The target is excinuclease ABC subunit C, from bacteria.

Target sequence: MFFYIYVLESIKDGKRYIGYTNNLKKRIEEHKKGMSFSTKFRLPFELAYFEGCKNIEDAKRRENYLKTTQGRRFLGLRLQEHKRHKTAFGSGS

Starting nanobody, numbered sequentially along the chain: QVQLVESGGGLVQAGGSLRLSCAASGFLSRNYIMGWYRQAPGKEREFVAAIETRSGTTYYADSVKGRFTISRDNAKNTVYLQMNSLKPEDTAVYYCAVAAEDPGNDDVWSDYWGQGTQVTVSS

All structures and binding effects described here were computed, and none was measured.

## Trial 1: Asp102Asn

Predicted affinity following Asp102Asn, in the binder's CDR3, increased over that of the starting design. The aspartate had only grazed target Lys67, whereas the asparagine packed against it. A neutral amide apparently sat better there, despite the lysine's positive charge. The swap was kept.

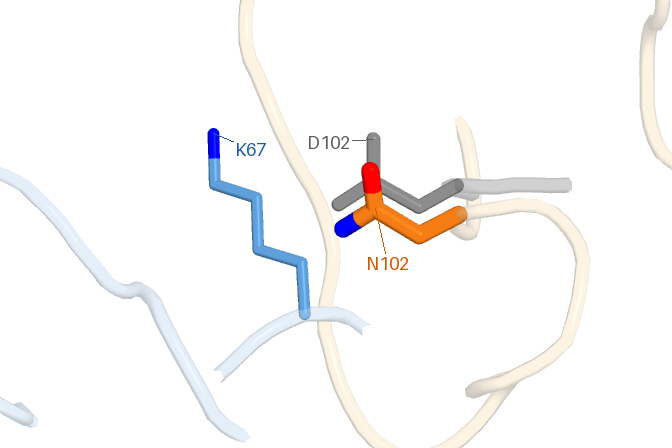
Asp102Asn beside target Lys67, with the old side chain gray, the new one orange and the target blue. The close-ups each come from a single predicted structure, whose polar contacts are dashed; the text counts only contacts that most of the models share.

## Trial 2: Asn102Gly

With Asn102Gly, the binder was predicted to grip the target worse than the best design so far. No reliable bound arrangement emerged. Glycine removed the side chain that had met target Lys67 and may also have loosened the loop. Asn102 stayed.

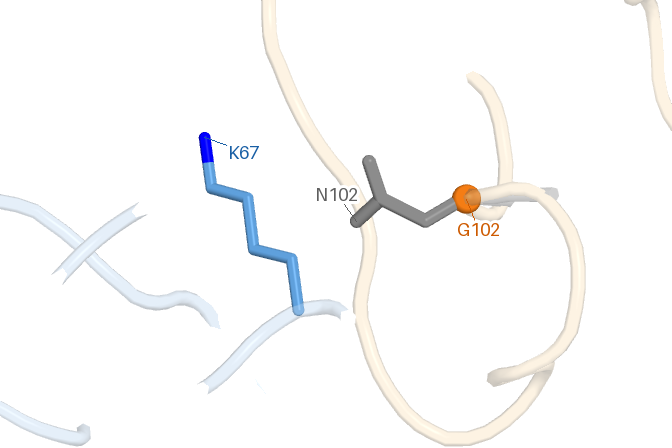
Asn102Gly beside target Lys67.

## Trial 3: Asn105Asp

Asn105Asp, in CDR3, yielded a binder expected to hold less firmly than the best design so far, and was dropped. The asparagine had hydrogen-bonded to the backbone of target Leu66 and Thr68 and packed against Lys67, Thr68 and Arg72. The variant could not be placed with confidence, perhaps because aspartate cannot donate hydrogen bonds as an amide does.

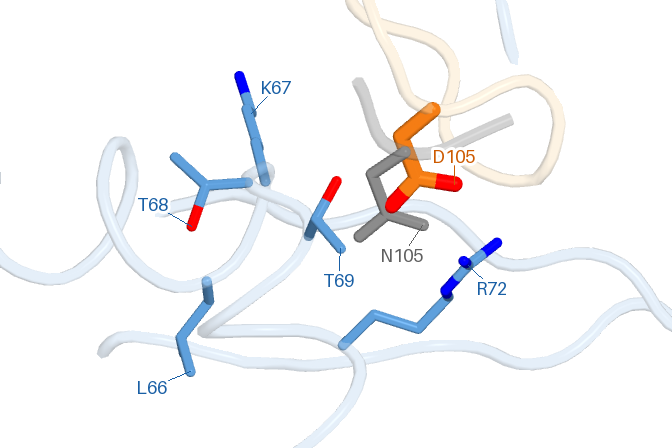
Asn105Asp with target Leu66, Lys67, Thr68, Thr69 and Arg72.

## Trial 4: Tyr59Arg and Gly104Leu

The binder was modified through Tyr59Arg in CDR2 and Gly104Leu in CDR3, and its predicted affinity rose. Arg59 lay against target Phe41, as the tyrosine had. Leu104 preserved the backbone hydrogen bonds to target Thr69 and added packing on Thr68, although binder Asn102 lost its contact with target Lys67. Neither swap can be credited alone, and both were carried forward.

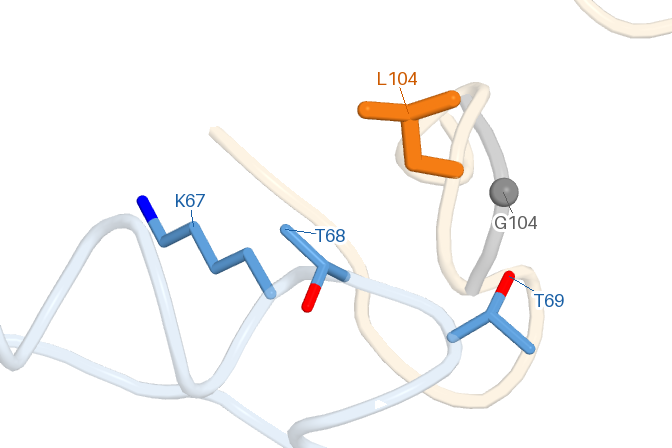
Gly104Leu with target Lys67, Thr68 and Thr69.

## Trial 5: Ile33Asp

With Ile33Asp in place in CDR1, the target was predicted to be engaged far better than by the best design so far, and the swap was kept. Isoleucine had touched target Phe37 and Phe41, while aspartate touched only Phe37. Binder Ala50 also lost target Phe41, but binder Asn102 regained target Lys67 and binder Asp111 added packing on target Ser36. These small shifts do not readily explain so large a gain.

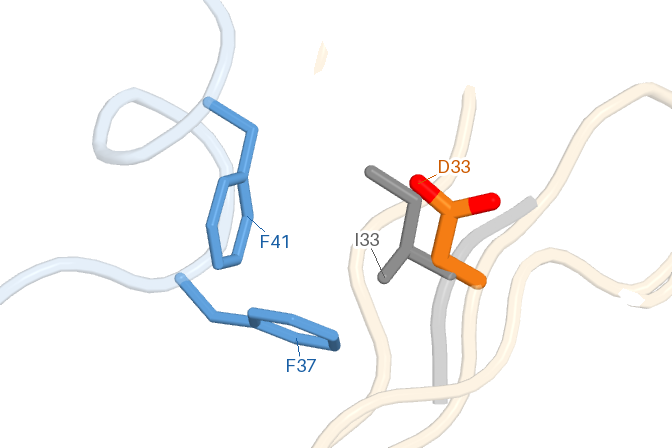
Ile33Asp with target Phe37 and Phe41.

## Trial 6: Val98Tyr and Ser110Pro

Computed affinity following the CDR3 swaps Val98Tyr and Ser110Pro decreased sharply from the best design so far. Before and after, position 98 only brushed target Phe37, and position 110 only brushed target Ser38 and Lys67. Elsewhere, binder Asn102 and Leu104 lost packing, and Leu104 lost a backbone hydrogen bond to target Thr69. Either swap may have reshaped the loop, and neither was kept.

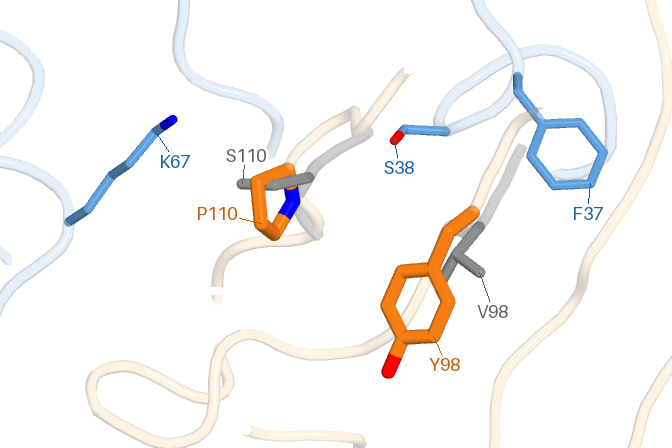
Val98Tyr and Ser110Pro with target Phe37, Ser38 and Lys67.

## Trial 7: Asn105Arg

With Asn105Arg, the modelled grip was worse than that of the best design so far. Arginine retained the asparagine's contacts but brought a positive charge close to target Arg16 and Arg72. Repulsion plausibly contributed, as did neighboring binder Leu104 losing contacts with target Thr68 and Thr69. Asn105 stayed.

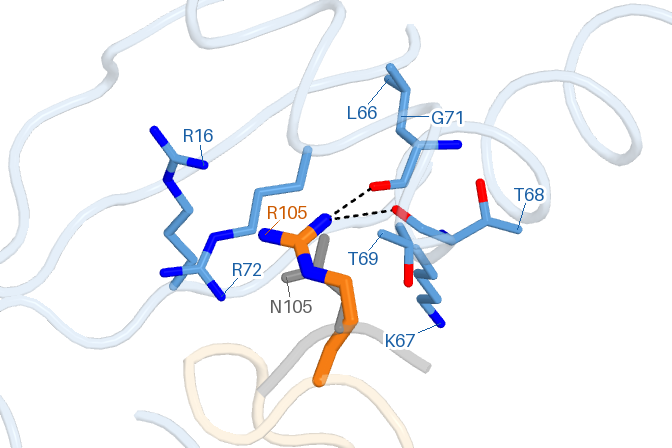
Asn105Arg with target Arg16, Leu66 to Thr69, and Arg72.

## Trial 8: Ala99Ser

Ala99Ser, in CDR3, yielded a binder predicted to hold less firmly than the best design so far. Serine kept alanine's packing on target Phe37 and Ser38 and added a hydrogen bond to Ser38. That bond may not have repaid the cost of taking a hydroxyl out of water. The swap was dropped.

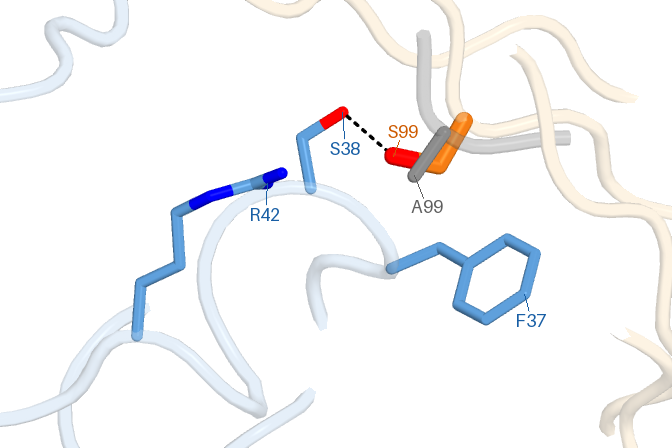
Ala99Ser with target Phe37, Ser38 and Arg42.

## Trial 9: Asp33Glu

The binder was altered through Asp33Glu, and its predicted affinity held about steady. Glutamate met target Phe37 as aspartate had, suggesting room for either acid, although binder Asp107 lost its salt bridge to target Arg16. The best design so far retained Asp33.

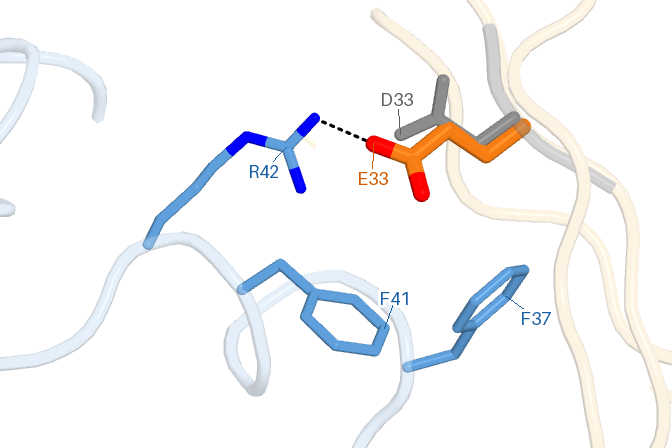
Asp33Glu with target Phe37, Phe41 and Arg42.

## Trial 10: Gly35Asp

With Gly35Asp in place in CDR1, predicted engagement was far worse than for the best design so far. Glycine had lain at the very edge of contact with target Phe37, and the variant gave no trustworthy complex. There was probably little room for a charged side chain beside that ring. Gly35 stayed.

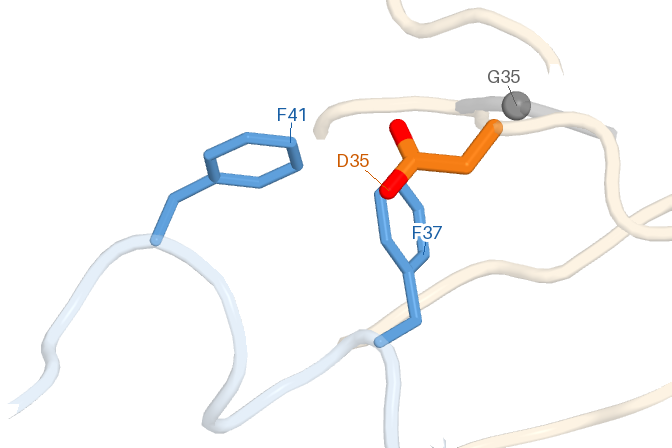
Gly35Asp, laid onto the earlier design's pose, with target Phe37 and Phe41.

## Trial 11: Leu104Phe

Expected affinity following Leu104Phe was maintained at about the level of the best design so far. The backbone hydrogen bonds to target Thr69 survived, while packing on Thr68 disappeared, as did binder Asn102's contact with target Lys67. The backbone bonds may therefore matter more here than the packing. Leu104 stayed.

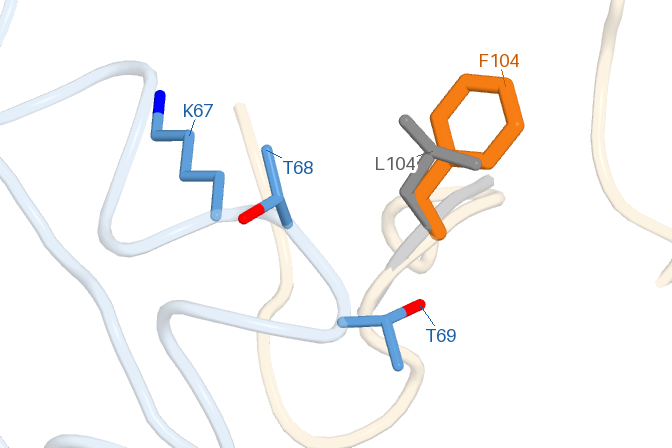
Leu104Phe with target Lys67, Thr68 and Thr69.

## Trial 12: Asn102Asp

With Asn102Asp, a return to the starting residue, the binder was predicted to grip far worse than the best design so far. Aspartate again scarcely reached target Lys67. Binder Leu104 lost its packing and a backbone bond to target Thr69, and binder Asn105 moved its hydrogen bond from target Leu66 to Lys67. The disturbance seemed to spread along the loop, and Asn102 was retained.

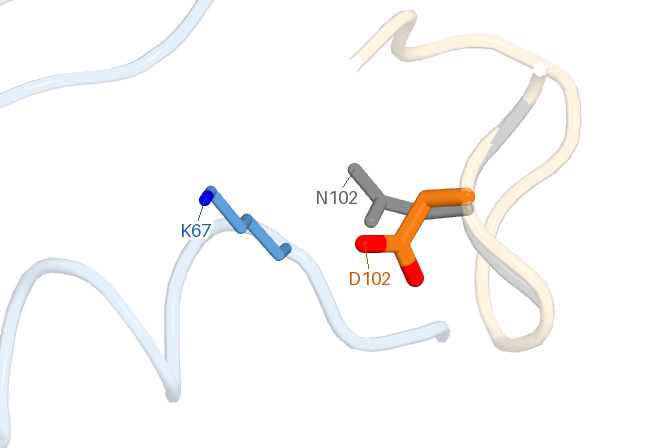
Asn102Asp beside target Lys67.

## Trial 13: Asn105Phe

Asn105Phe yielded a binder expected to hold far less firmly than the best design so far, and was discarded. Its placement on the target was uncertain. A phenyl ring cannot replace the amide's hydrogen bond to the backbone of target Leu66, and may have fitted poorly too.

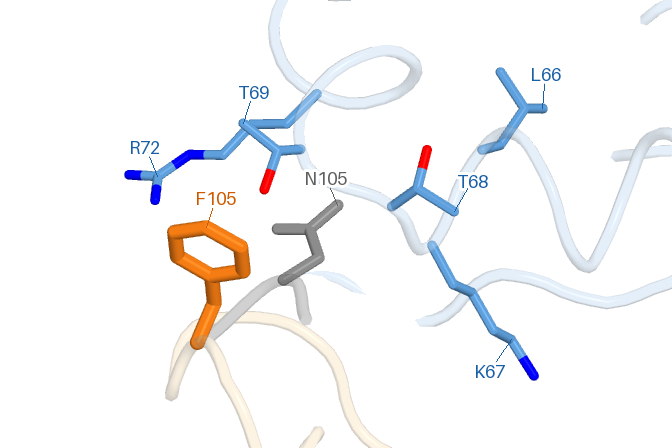
Asn105Phe with target Leu66 to Thr69 and Arg72.

## Trial 14: Ala99Met

The binder was changed through Ala99Met, and its computed affinity fell steeply. Methionine reached target Tyr17 as well as Phe37 and Ser38. However, binder Asp33 lost target Phe37, and binder framework Tyr37 lost target Gly34 and Met35. The longer side chain probably displaced this part of the target. Ala99 stayed.

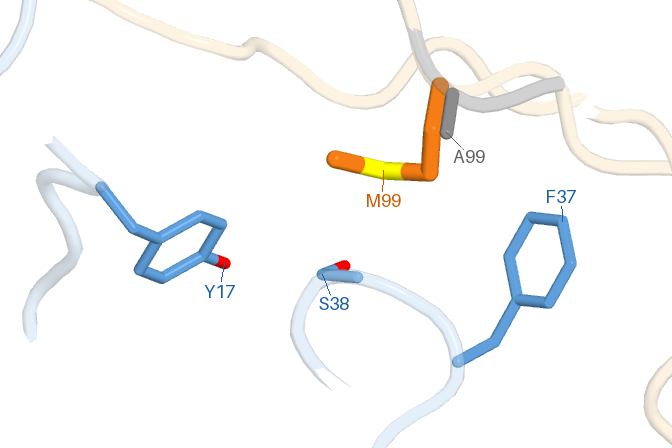
Ala99Met with target Tyr17, Phe37 and Ser38.

## Trial 15: Ala97Asp

With Ala97Asp in place in CDR3, modelled engagement was far worse than for the best design so far. Aspartate still packed on target Phe37 and added a hydrogen bond to its backbone, but binder Asp111 lost packing on target Ser36 and Phe37. Burying another acid there likely cost more than the bond returned. The swap was dropped.

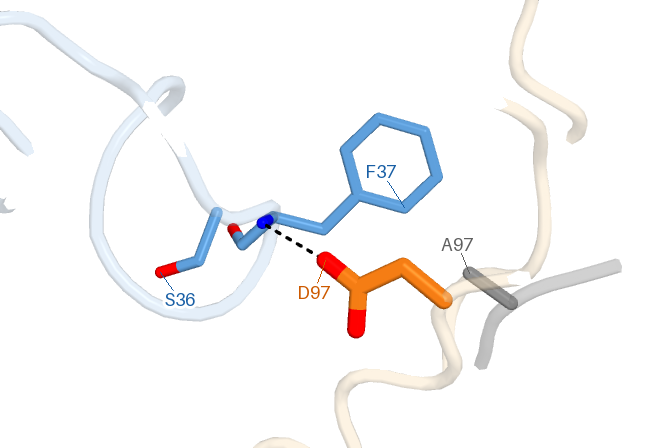
Ala97Asp with target Ser36 and Phe37.

## Trial 16: Arg59Glu and Ala99Ile

Predicted affinity following Arg59Glu and Ala99Ile decreased greatly from the best design so far. Glu59 traded target Phe41 for packing and a salt bridge with Lys40, while Ile99 stayed against target Phe37 and Ser38. In the binder's framework, Tyr37 lost target Gly34 and Met35, and Glu44 lost its salt bridge to target Lys33. The resemblance to Ala99Met suggested crowding, but the swaps were not tested separately. Both were dropped.

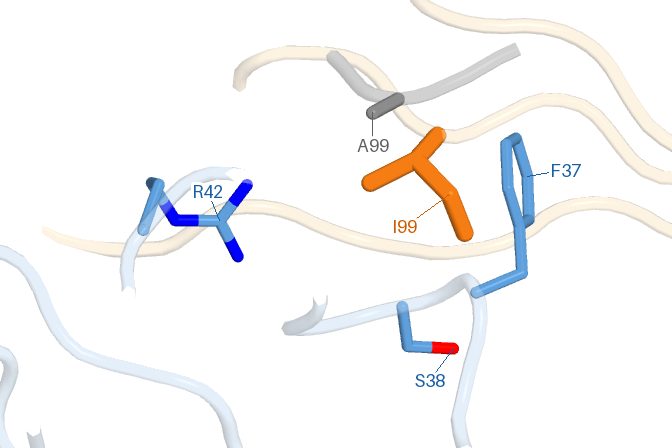
Ala99Ile with target Phe37, Ser38 and Arg42.

## Trial 17: Asp111Asn

With Asp111Asn, in CDR3, the predicted grip was far worse than that of the best design so far. Aspartate had hydrogen-bonded to target Ser36 and Ser38 and to the backbone of Phe37 and Ser38. The variant found no convincing binding position, suggesting that this network needed a charged carboxylate with both oxygens accepting bonds. Asp111 stayed.

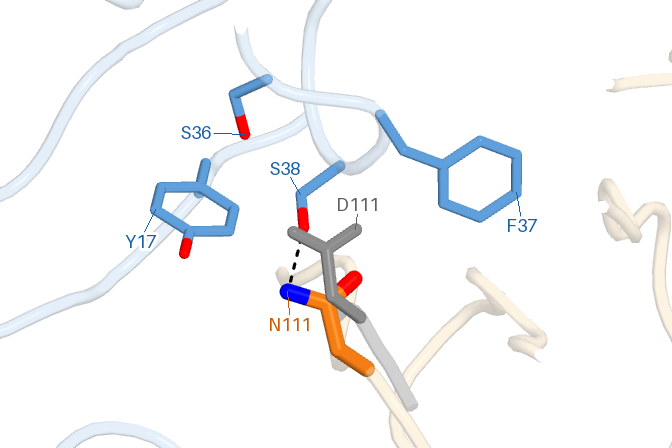
Asp111Asn with target Tyr17, Ser36, Phe37 and Ser38.

## Trial 18: Asp107Leu

Asp107Leu, in CDR3, yielded a binder predicted to grip more firmly than the best design so far. Leucine gave up salt bridges to target Arg16 and Arg72, but packed against both and preserved the backbone hydrogen bond with Arg16. Covering the arginines' hydrocarbon stems may have been worth more than pairing their charges. The swap was kept.

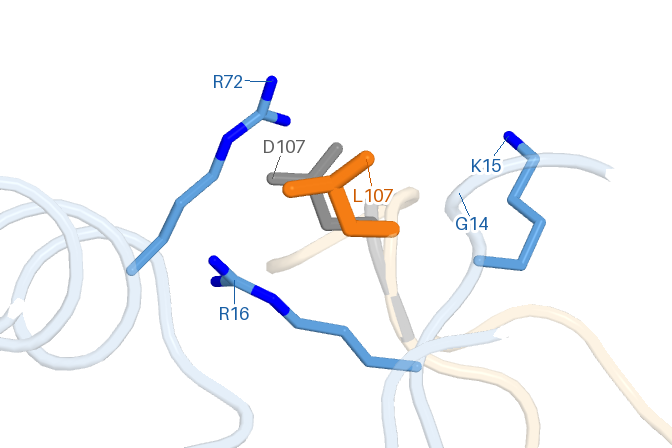
Asp107Leu with target Gly14, Lys15, Arg16 and Arg72.

## The resulting design

The best design overall carried Ile33Asp, Tyr59Arg, Asp102Asn, Gly104Leu and Asp107Leu. It was predicted to bind far better than the starting nanobody, with a confidently modelled interface.

Final sequence: QVQLVESGGGLVQAGGSLRLSCAASGFLSRNYDMGWYRQAPGKEREFVAAIETRSGTTRYADSVKGRFTISRDNAKNTVYLQMNSLKPEDTAVYYCAVAAENPLNDLVWSDYWGQGTQVTVSS

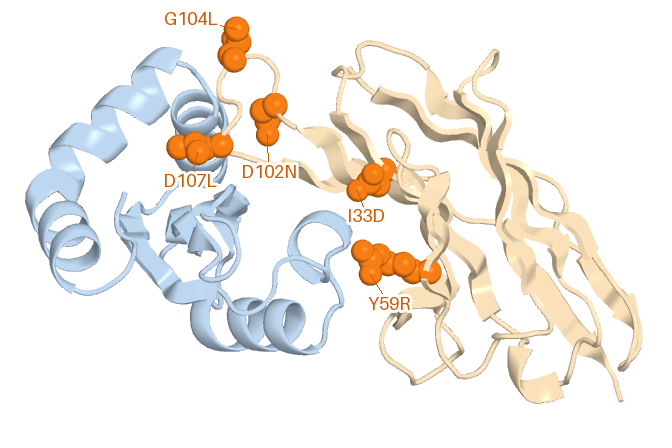
The final complex, with the target pale blue, the binder pale orange and side chains that differ from the start as orange spheres.

## What this target wants

Around target Phe37, the predictions favored small binder residues: Gly35, Ala97 and Ala99. Every larger or more polar replacement tried there fared worse. At binder position 33 they preferred an acid to isoleucine, and at 111 they favored aspartate, bonded to target Ser36 through Ser38. Binder Tyr37, Glu44, Phe47 and Arg59 completed this patch.

Along target Leu66 to Arg72, they favored neutral amides at binder positions 102 and 105, with leucine or phenylalanine at 104 bonding through its backbone to target Thr69. Against target Arg16 and Arg72, they preferred leucine to aspartate at binder position 107.

The predictions argued against crowding target Phe37, placing a charge or a ring at binder position 105, and neutralizing binder Asp111. An added hydrogen bond or salt bridge was, by itself, a poor guide to predicted affinity.